Scientist: The target is a PadR family transcriptional regulator from Bacillales: MDREQLRGSLDLIILSRIIKQDNYGGGIIREVSEATNQLITIGEGTLYSLLKRLEKKGYVKSYWGDQHLGGRRKYYAITEQGSDLFYQKLAGWRAINTLIESGLEVK

The starting minibinder is: SLEESSRLYLAAMEEFHLIAEEFLAGKHSKKEYKRMARRLKKILKTLRKLAKKFKGNPFAAAIVAKLIRLVKKLLRIVERKIEELEEEEEHH

Predicted structure:
Amino acid sequence: MDREQLRGSLDLIILSRIIKQDNYGGGIIREVSEATNQLITIGEGTLYSLLKRLEKKGYVKSYWGDQHLGGRRKYYAITEQGSDLFYQKLAGWRAINTLIESGLEVK
Amino acid sequence: SLEESSRLYLAAMEEFHLIAEEFLAGKHSKKEYKRMARRLKKILKTLRKLAKKFKGNPFAAAIVAKLIRLVKKLLRIVERKIEELEEEEEHH
């Protein structure tokens, strides 16, 4: 199994958890597990590695938020470029699924 | 484990979308369509095992079942392309 292929799907999932409201690592992990009733779980190392890559590419940016037990939370906000990527990829996935469900016969 | 199941589902979903993108990018040879079919059948085997694992979790099972339906539909489309190419060869 190619780890590079997994990153594409995970990028969209991660961005979906920050697109409407800034979020932190633990929140993203929790929300993905809850939304899929534990079908999809993301390891912390995998999540932070992907968030670092997304930030380097300019799709998200991080900042330190309010303190809580154990230290300050690092929050992630989507950038305009990240939002464009998210909606572009989402539209592409929806188009592919729609064409396949319609029984595409043209080709 | 739960983490392994998650990884298998995500890998299957990503592979499905890669195959779908390849299929839609243009025309392919019979050999290429046969390879796509083999890849889709592998995804189906993985997803069916996952569906059994999640019998006690109807919500998760429904998500897996939706991907199974999409994979089966694309497989049918790819198999029709193979059949069309085989019919063209019989005319020659």
């Amino acid at each position: 199994m190619d780890r590079e292929q997994l990153r594409g799907s995970l990028d969209l999932i991660i961005l979906s958890r920050i697109i409407k409201q800034d979020n932190y690592g633990g929140g993203i992990i929790r929300e993905v597990s809850e939304a899929t009733n534990q079908l999809i779980t993301i390891g912390e190392g995998t999540l932070y590695s992907l968030l670092k890559r997304l930030e380097k590419k300019g799709y998200v940016k991080s900042y330190w938020g309010d303190q809580h037990l154990g230290g300050r939370r690092k929050y992630y906000a989507i950038t305009e470029q990240g939002s464009d990527l998210f909606y572009q990829k989402l539209a592409g996935w929806r188009a592919i699924n729609t064409l396949i469900e319609s029984g595409l016969e043209v080709k | 484990s739960l983490e392994e199941s998650s990884r298998l589902y995500l890998a299957a979903m990503e592979e499905f979308h890669l195959i779908a993108e390849e299929f839609l990018a243009g025309k392919h040879s019979k050999k290429e369509y046969k390879r796509m079919a083999r890849r889709l059948k592998k995804i189906l085997k993985t997803l069916r095992k996952l569906a059994k694992k999640f019998k006690g979790n109807p919500f998760a099972a429904a998500i897996v079942a939706k991907l199974i339906r999409l994979v089966k539909k694309l497989l049918r489309i790819v198999e029709r392309k193979i059949e069309e190419l085989e019919e063209e060869e019989e005319h020659h």

Where do they meet?

Colleague: Binder helices 1 and 3 make most of the contact, covering target Q5 to L10, T36 to T41, and W93 to G103. All structures and binding outcomes here are computed, and none has been tested experimentally.

Scientist: Take S6Y, L10E and K73Y. Binder S6 hydrogen-bonds to the backbone of target T41, binder L10 touches target L10 and I40, and binder K73 meets target I100 and E101. Is predicted binding stronger or weaker?

Colleague: Much weaker, with no reliable pose. A charge among hydrophobic residues and a ring in serine's small space are both plausible causes.

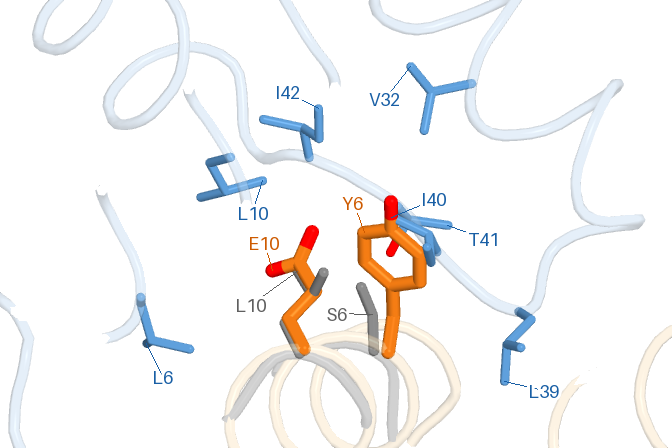
S6Y and L10E, laid onto the earlier pose near target L10, I40 and T41, with old side chains gray, new ones orange and target residues blue. Only one of the repeated predictions is pictured each time, with dashes for its possible hydrogen bonds; the text goes by what most predictions agree on, which may be fewer bonds.

Scientist: Next are S6D, A11M and H17L. Besides that serine, binder A11 grazes target L6, and H17 rests against target W93. Say whether these raise predicted binding.

Colleague: They lower it sharply, again leaving no trustworthy pose. Aspartate cannot donate serine's hydrogen bond, which may matter, though the mutations can't be separated.

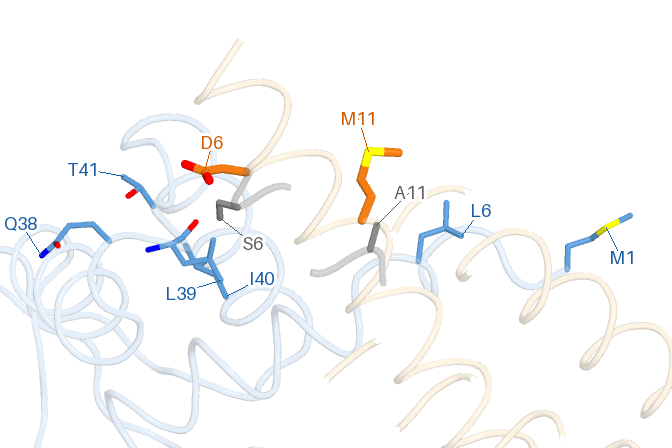
S6D and A11M near target L6, I40 and T41.

Scientist: Do A11G, E21Q and K66Y improve modelled affinity? Binder A11 and E21 only brush target L6 and I96, respectively, and K66 has no steady partner.

Colleague: Yes, it improves, and this becomes the baseline. G11 makes no lasting contact, Q21 settles against target I96, and Y66 touches and hydrogen-bonds to target E101. Binder H17 also gains target I96 and a hydrogen bond to N97. Removing a charge beside isoleucine and giving glutamate a partner may both help.

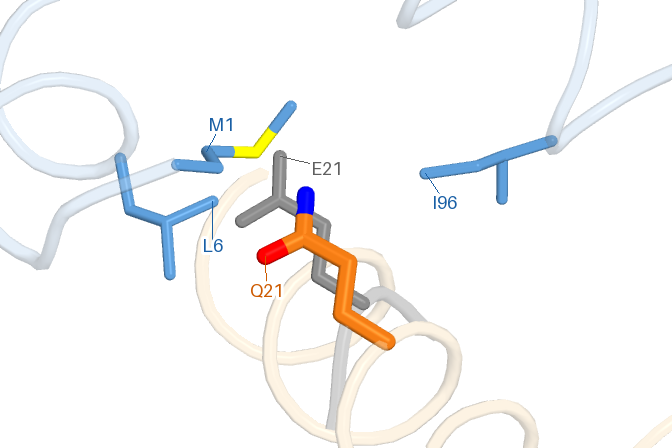
E21Q near target I96.

Scientist: Would F16M, L24F and I77M be a gain or a loss? Binder F16 touches target I100, L24 now touches target L104, and I77 meets target G103 and L104.

Colleague: A predicted gain, so all three are carried forward. M16 keeps target I100, M77 keeps G103, and F24 spreads across target L99, I100 and V106. Binder K81 also forms a salt bridge with target E105. The broad ring probably suits this hydrophobic patch, though the credit is shared.

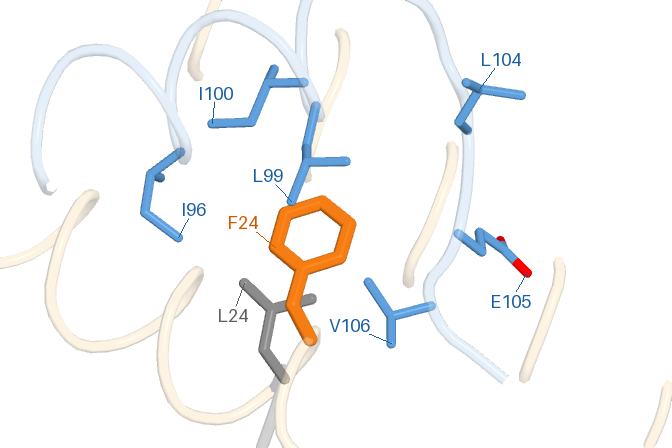
L24F among target L99, I100, L104 and V106.

Scientist: Now E3Q, F59T and I63M. Binder E3 skims target T41 and G43, F59 touches target T36 and N37, and I63 touches target T36 and L39. Stronger or weaker?

Colleague: Stronger in the prediction, making this the baseline. Q3 stays peripheral, T59 and M63 keep the same partners, and binder N57 regains packing against target N37. Such similar contacts don't really explain the improvement.

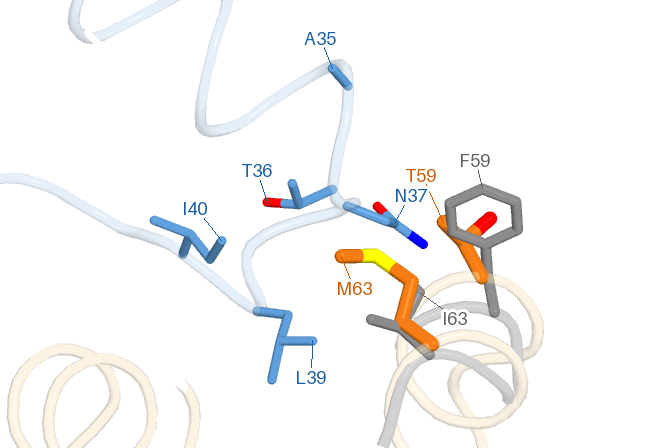
F59T and I63M beside target T36, N37 and L39.

Scientist: Say whether M13Q, M63Q and M77N raise binding. Binder M13 lightly touches target S9 and W93, M63 covers target T36 and L39, and M77 meets target G103.

Colleague: They don't; predicted binding falls. Q13 touches target W93, Q63 keeps only L39, and N77 shifts to L104. Binder S6 loses hydrogen bonds to target L39 and T41. Polar amides probably cover these hydrophobic surfaces less well than methionine.

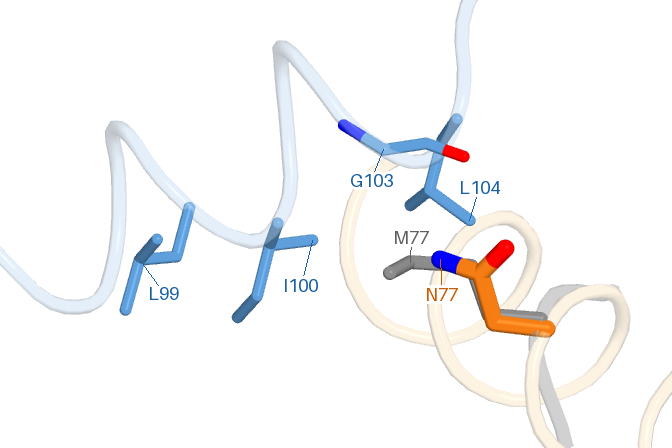
M77N near target G103 and L104.

Scientist: Do L10Y, E14Y and F24Y improve affinity? Binder L10 sits against target L10, I13 and I40. Binder E14 hydrogen-bonds to target S9 and the backbone of L6 and S9, while F24 covers target L99, I100 and V106.

Colleague: No, predicted affinity drops. Y10 trades target I13 and I40 for M1 and L6, and Y14 loses the glutamate's hydrogen bonds. Y24 bonds to the backbone of target L99 and L104 but leaves I100. The new bonds apparently don't repay the losses.

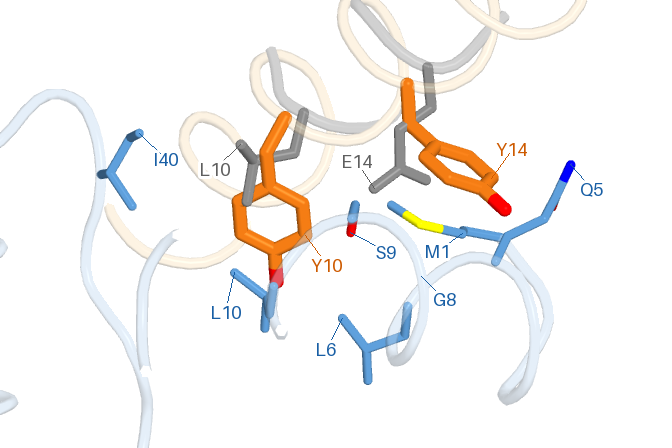
E14Y and L10Y near target Q5, L6, S9 and L10.

Scientist: Would Y9F, F24L and Y66R be a gain or a loss? Binder Y9 lies against target L39 and I40, F24 covers its hydrophobic patch, and Y66 bonds to target E101.

Colleague: A loss, as modelled. F9 keeps its partners and R66 forms a salt bridge with target E101, but L24 reaches only target L99. Binder S6 also loses hydrogen bonds. Reduced coverage at 24 is one likely contributor.

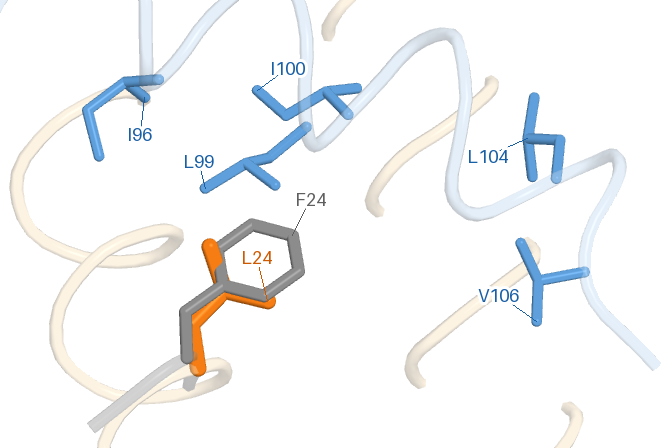
F24L near target L99, I100 and V106.

Scientist: Consider L10Y, H17N and L70A. Binder L10 touches target L10, I13 and I40. Binder H17 touches target W93 and I96 and bonds to N97, and L70 meets target I100 and E101. Stronger or weaker?

Colleague: Far weaker by prediction, without a dependable pose. The earlier L10Y mutant still docked, so shrinking binder residues 17 and 70 may add damage by uncovering the target helix.

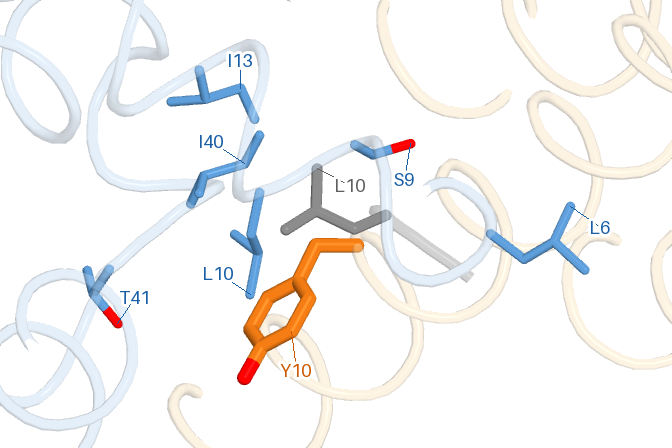
L10Y near target L10, I13 and I40.

Scientist: Say whether L2F, E14P and L74M raise binding. Binder L2 grazes target Q38, L39 and T41, E14 bonds to target L6 and S9, and L74 touches target I100.

Colleague: They lower it in the model. F2 reaches target L6, L10, T41 and I42, and M74 keeps I100, but P14 touches only target Q5. Proline cannot replace glutamate's hydrogen bonds and may distort the binder helix.

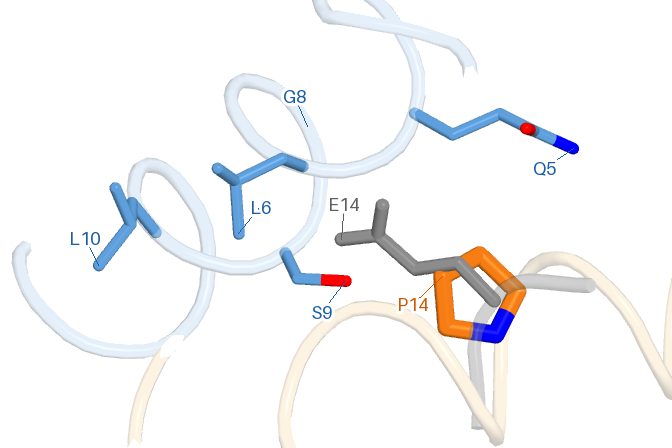
E14P beside target Q5, L6 and S9.

Scientist: Do L10Q, F24Y and M63A improve affinity? Binder L10 and F24 occupy their hydrophobic patches, and M63 covers target T36 and L39.

Colleague: No, computed affinity drops steeply. Q10 retains only target L10, and A63 hardly reaches target L39, which binder V64 also loses. Y24 repeats its backbone bonds, again without target I100. Lost hydrophobic packing is the likely cost.

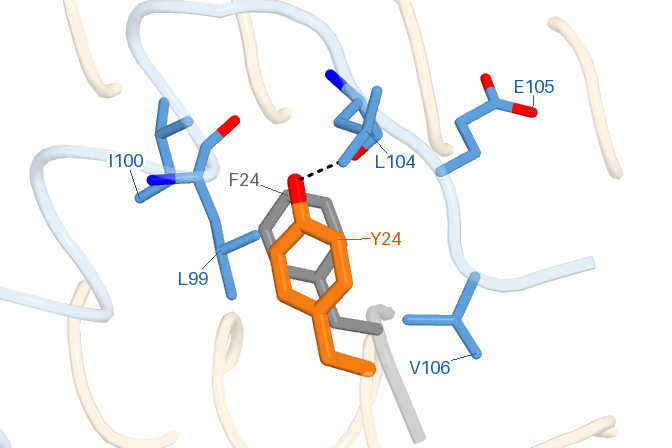
F24Y near target L99, I100, L104 and V106.

Scientist: Would Q3L, L10V and L70Y be a gain or a loss? Binder Q3 brushes target T41 and T46, binder L10 meets target L10, I13 and I40, and L70 meets target I100 and E101.

Colleague: A large predicted loss, with no credible pose to inspect. Valine is hydrophobic but shorter and less helix-friendly than leucine, so shape may matter at 10. The tyrosine could also contribute.

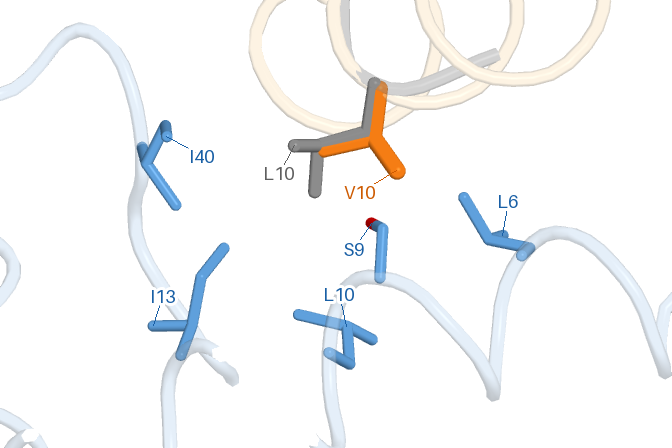
L10V, laid onto the earlier pose near target L10, I13 and I40.

Scientist: Then Q3L, E14L and K73R. Binder Q3 is peripheral, E14 bonds to target L6 and S9, and K73 touches target I100 and bonds to E101's backbone. Stronger or weaker?

Colleague: Weaker, the prediction says. L3 touches target T41, and R73 bonds to the backbone of target I100 and E101. L14 contacts target M1, Q5 and W93 but makes no hydrogen bonds. Like tyrosine and proline, it seems a poor substitute for glutamate at this polar spot.

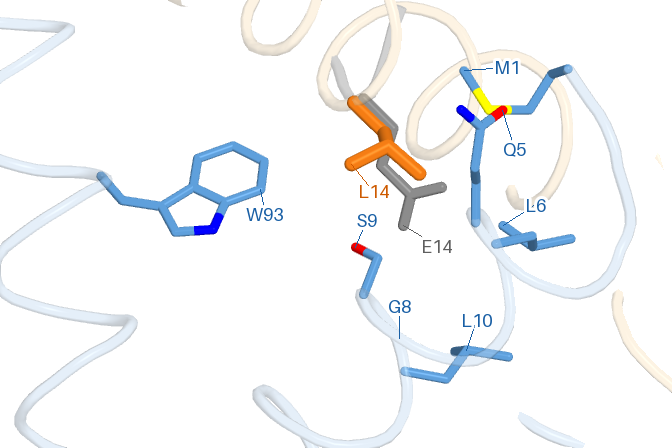
E14L near target M1, Q5, S9 and W93.

Scientist: Say whether H17S, Q21W and F24I raise binding. Binder H17 meets target W93, I96 and N97, Q21 touches target I96, and F24 spans target L99, I100 and V106.

Colleague: They lower predicted binding greatly. S17 only skims target W93 and I96 and loses the N97 bond, W21 keeps I96, and I24 holds just L99. Binder L74 and M77 lose contacts too, suggesting that the smaller side chains loosen this whole region.

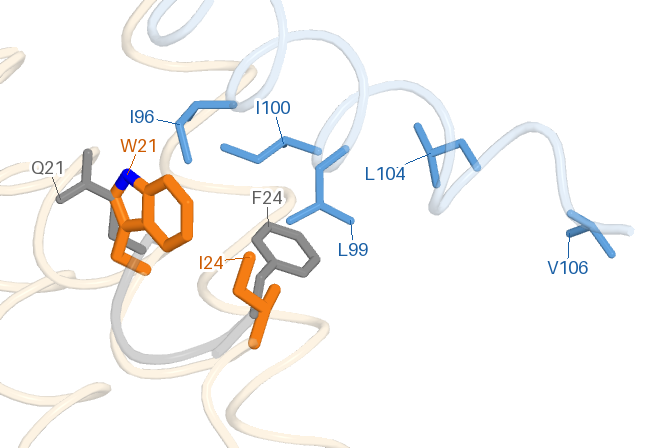
F24I and Q21W near target I96, L99 and I100.

Scientist: Do L2H, H17W and N57Y improve affinity? Binder L2 grazes target Q38, L39 and T41, H17 bonds to target N97, and N57 bonds to target N37's side chain and backbone.

Colleague: No, expected affinity drops. H2 bonds to target Q38. W17 keeps target W93 and I96 but loses the N97 bond. Y57 touches target N37 without bonding, although the backbone of binder T59 and A60 now bonds there. Binder S6 loses bonds as well, so the rearranged polar contacts seem a poorer set overall.

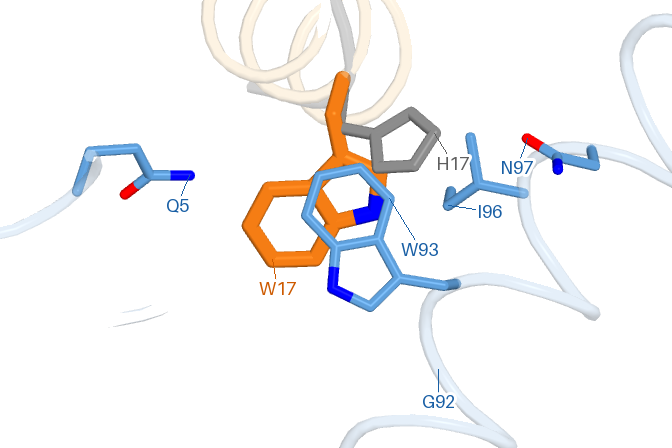
H17W near target W93, I96 and N97.

Scientist: Would Q21L, F24L and L70Y be a gain or a loss? Binder Q21 touches target I96, F24 spans target L99, I100 and V106, and L70 meets target I100 and E101.

Colleague: A heavy loss in the model. L21 keeps target I96, while L24 again holds only L99. Y70 adds target N97 and a bond to E101, but binder Y66, L74 and M77 lose packing. The larger residue at 70 may displace its neighbors.

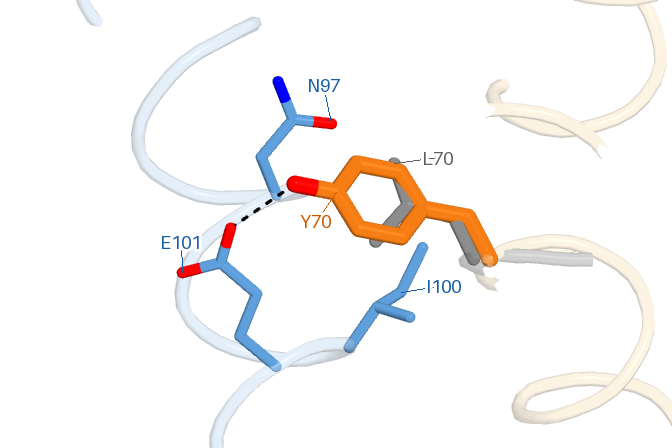
L70Y beside target N97, I100 and E101.

Scientist: Which design is best overall?

Colleague: The baseline carrying E3Q, A11G, F16M, E21Q, L24F, F59T, I63M, K66Y and I77M. It has a confidently modelled interface and is predicted to bind far better than the start: SLQESSRLYLGAMEEMHLIAQEFFAGKHSKKEYKRMARRLKKILKTLRKLAKKFKGNPTAAAMVAYLIRLVKKLLRMVERKIEELEEEEEHH

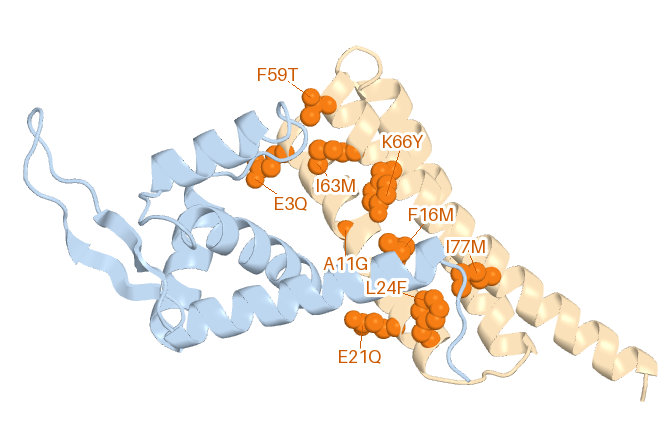
The whole final complex, with the target pale blue, the binder pale orange and side chains that differ from the start as orange spheres.

Scientist: What does this target want from a binder?

Colleague: The predictions favor hydrophobic coverage framed by specific hydrogen bonds, though every mutant combines mutations, so single preferences are inferred. The favored coverage is binder leucine 10 against target L10, I13 and I40, phenylalanine 24 across target L99, I100 and V106, methionine 63 over target T36 and L39, and leucines 70 and 74 at target I100.

For polar contacts, they favor binder serine 6 at target L39 and T41, glutamate 14 at target L6 and S9, histidine 17 at target N97, asparagine 57 at target N37, and tyrosine 66 at target E101. They disfavor polar, bulkier or shorter residues at binder position 10, smaller ones at 24, resizing 70, and trading the hydrogen bonds at 6, 14 or 17 for bulk.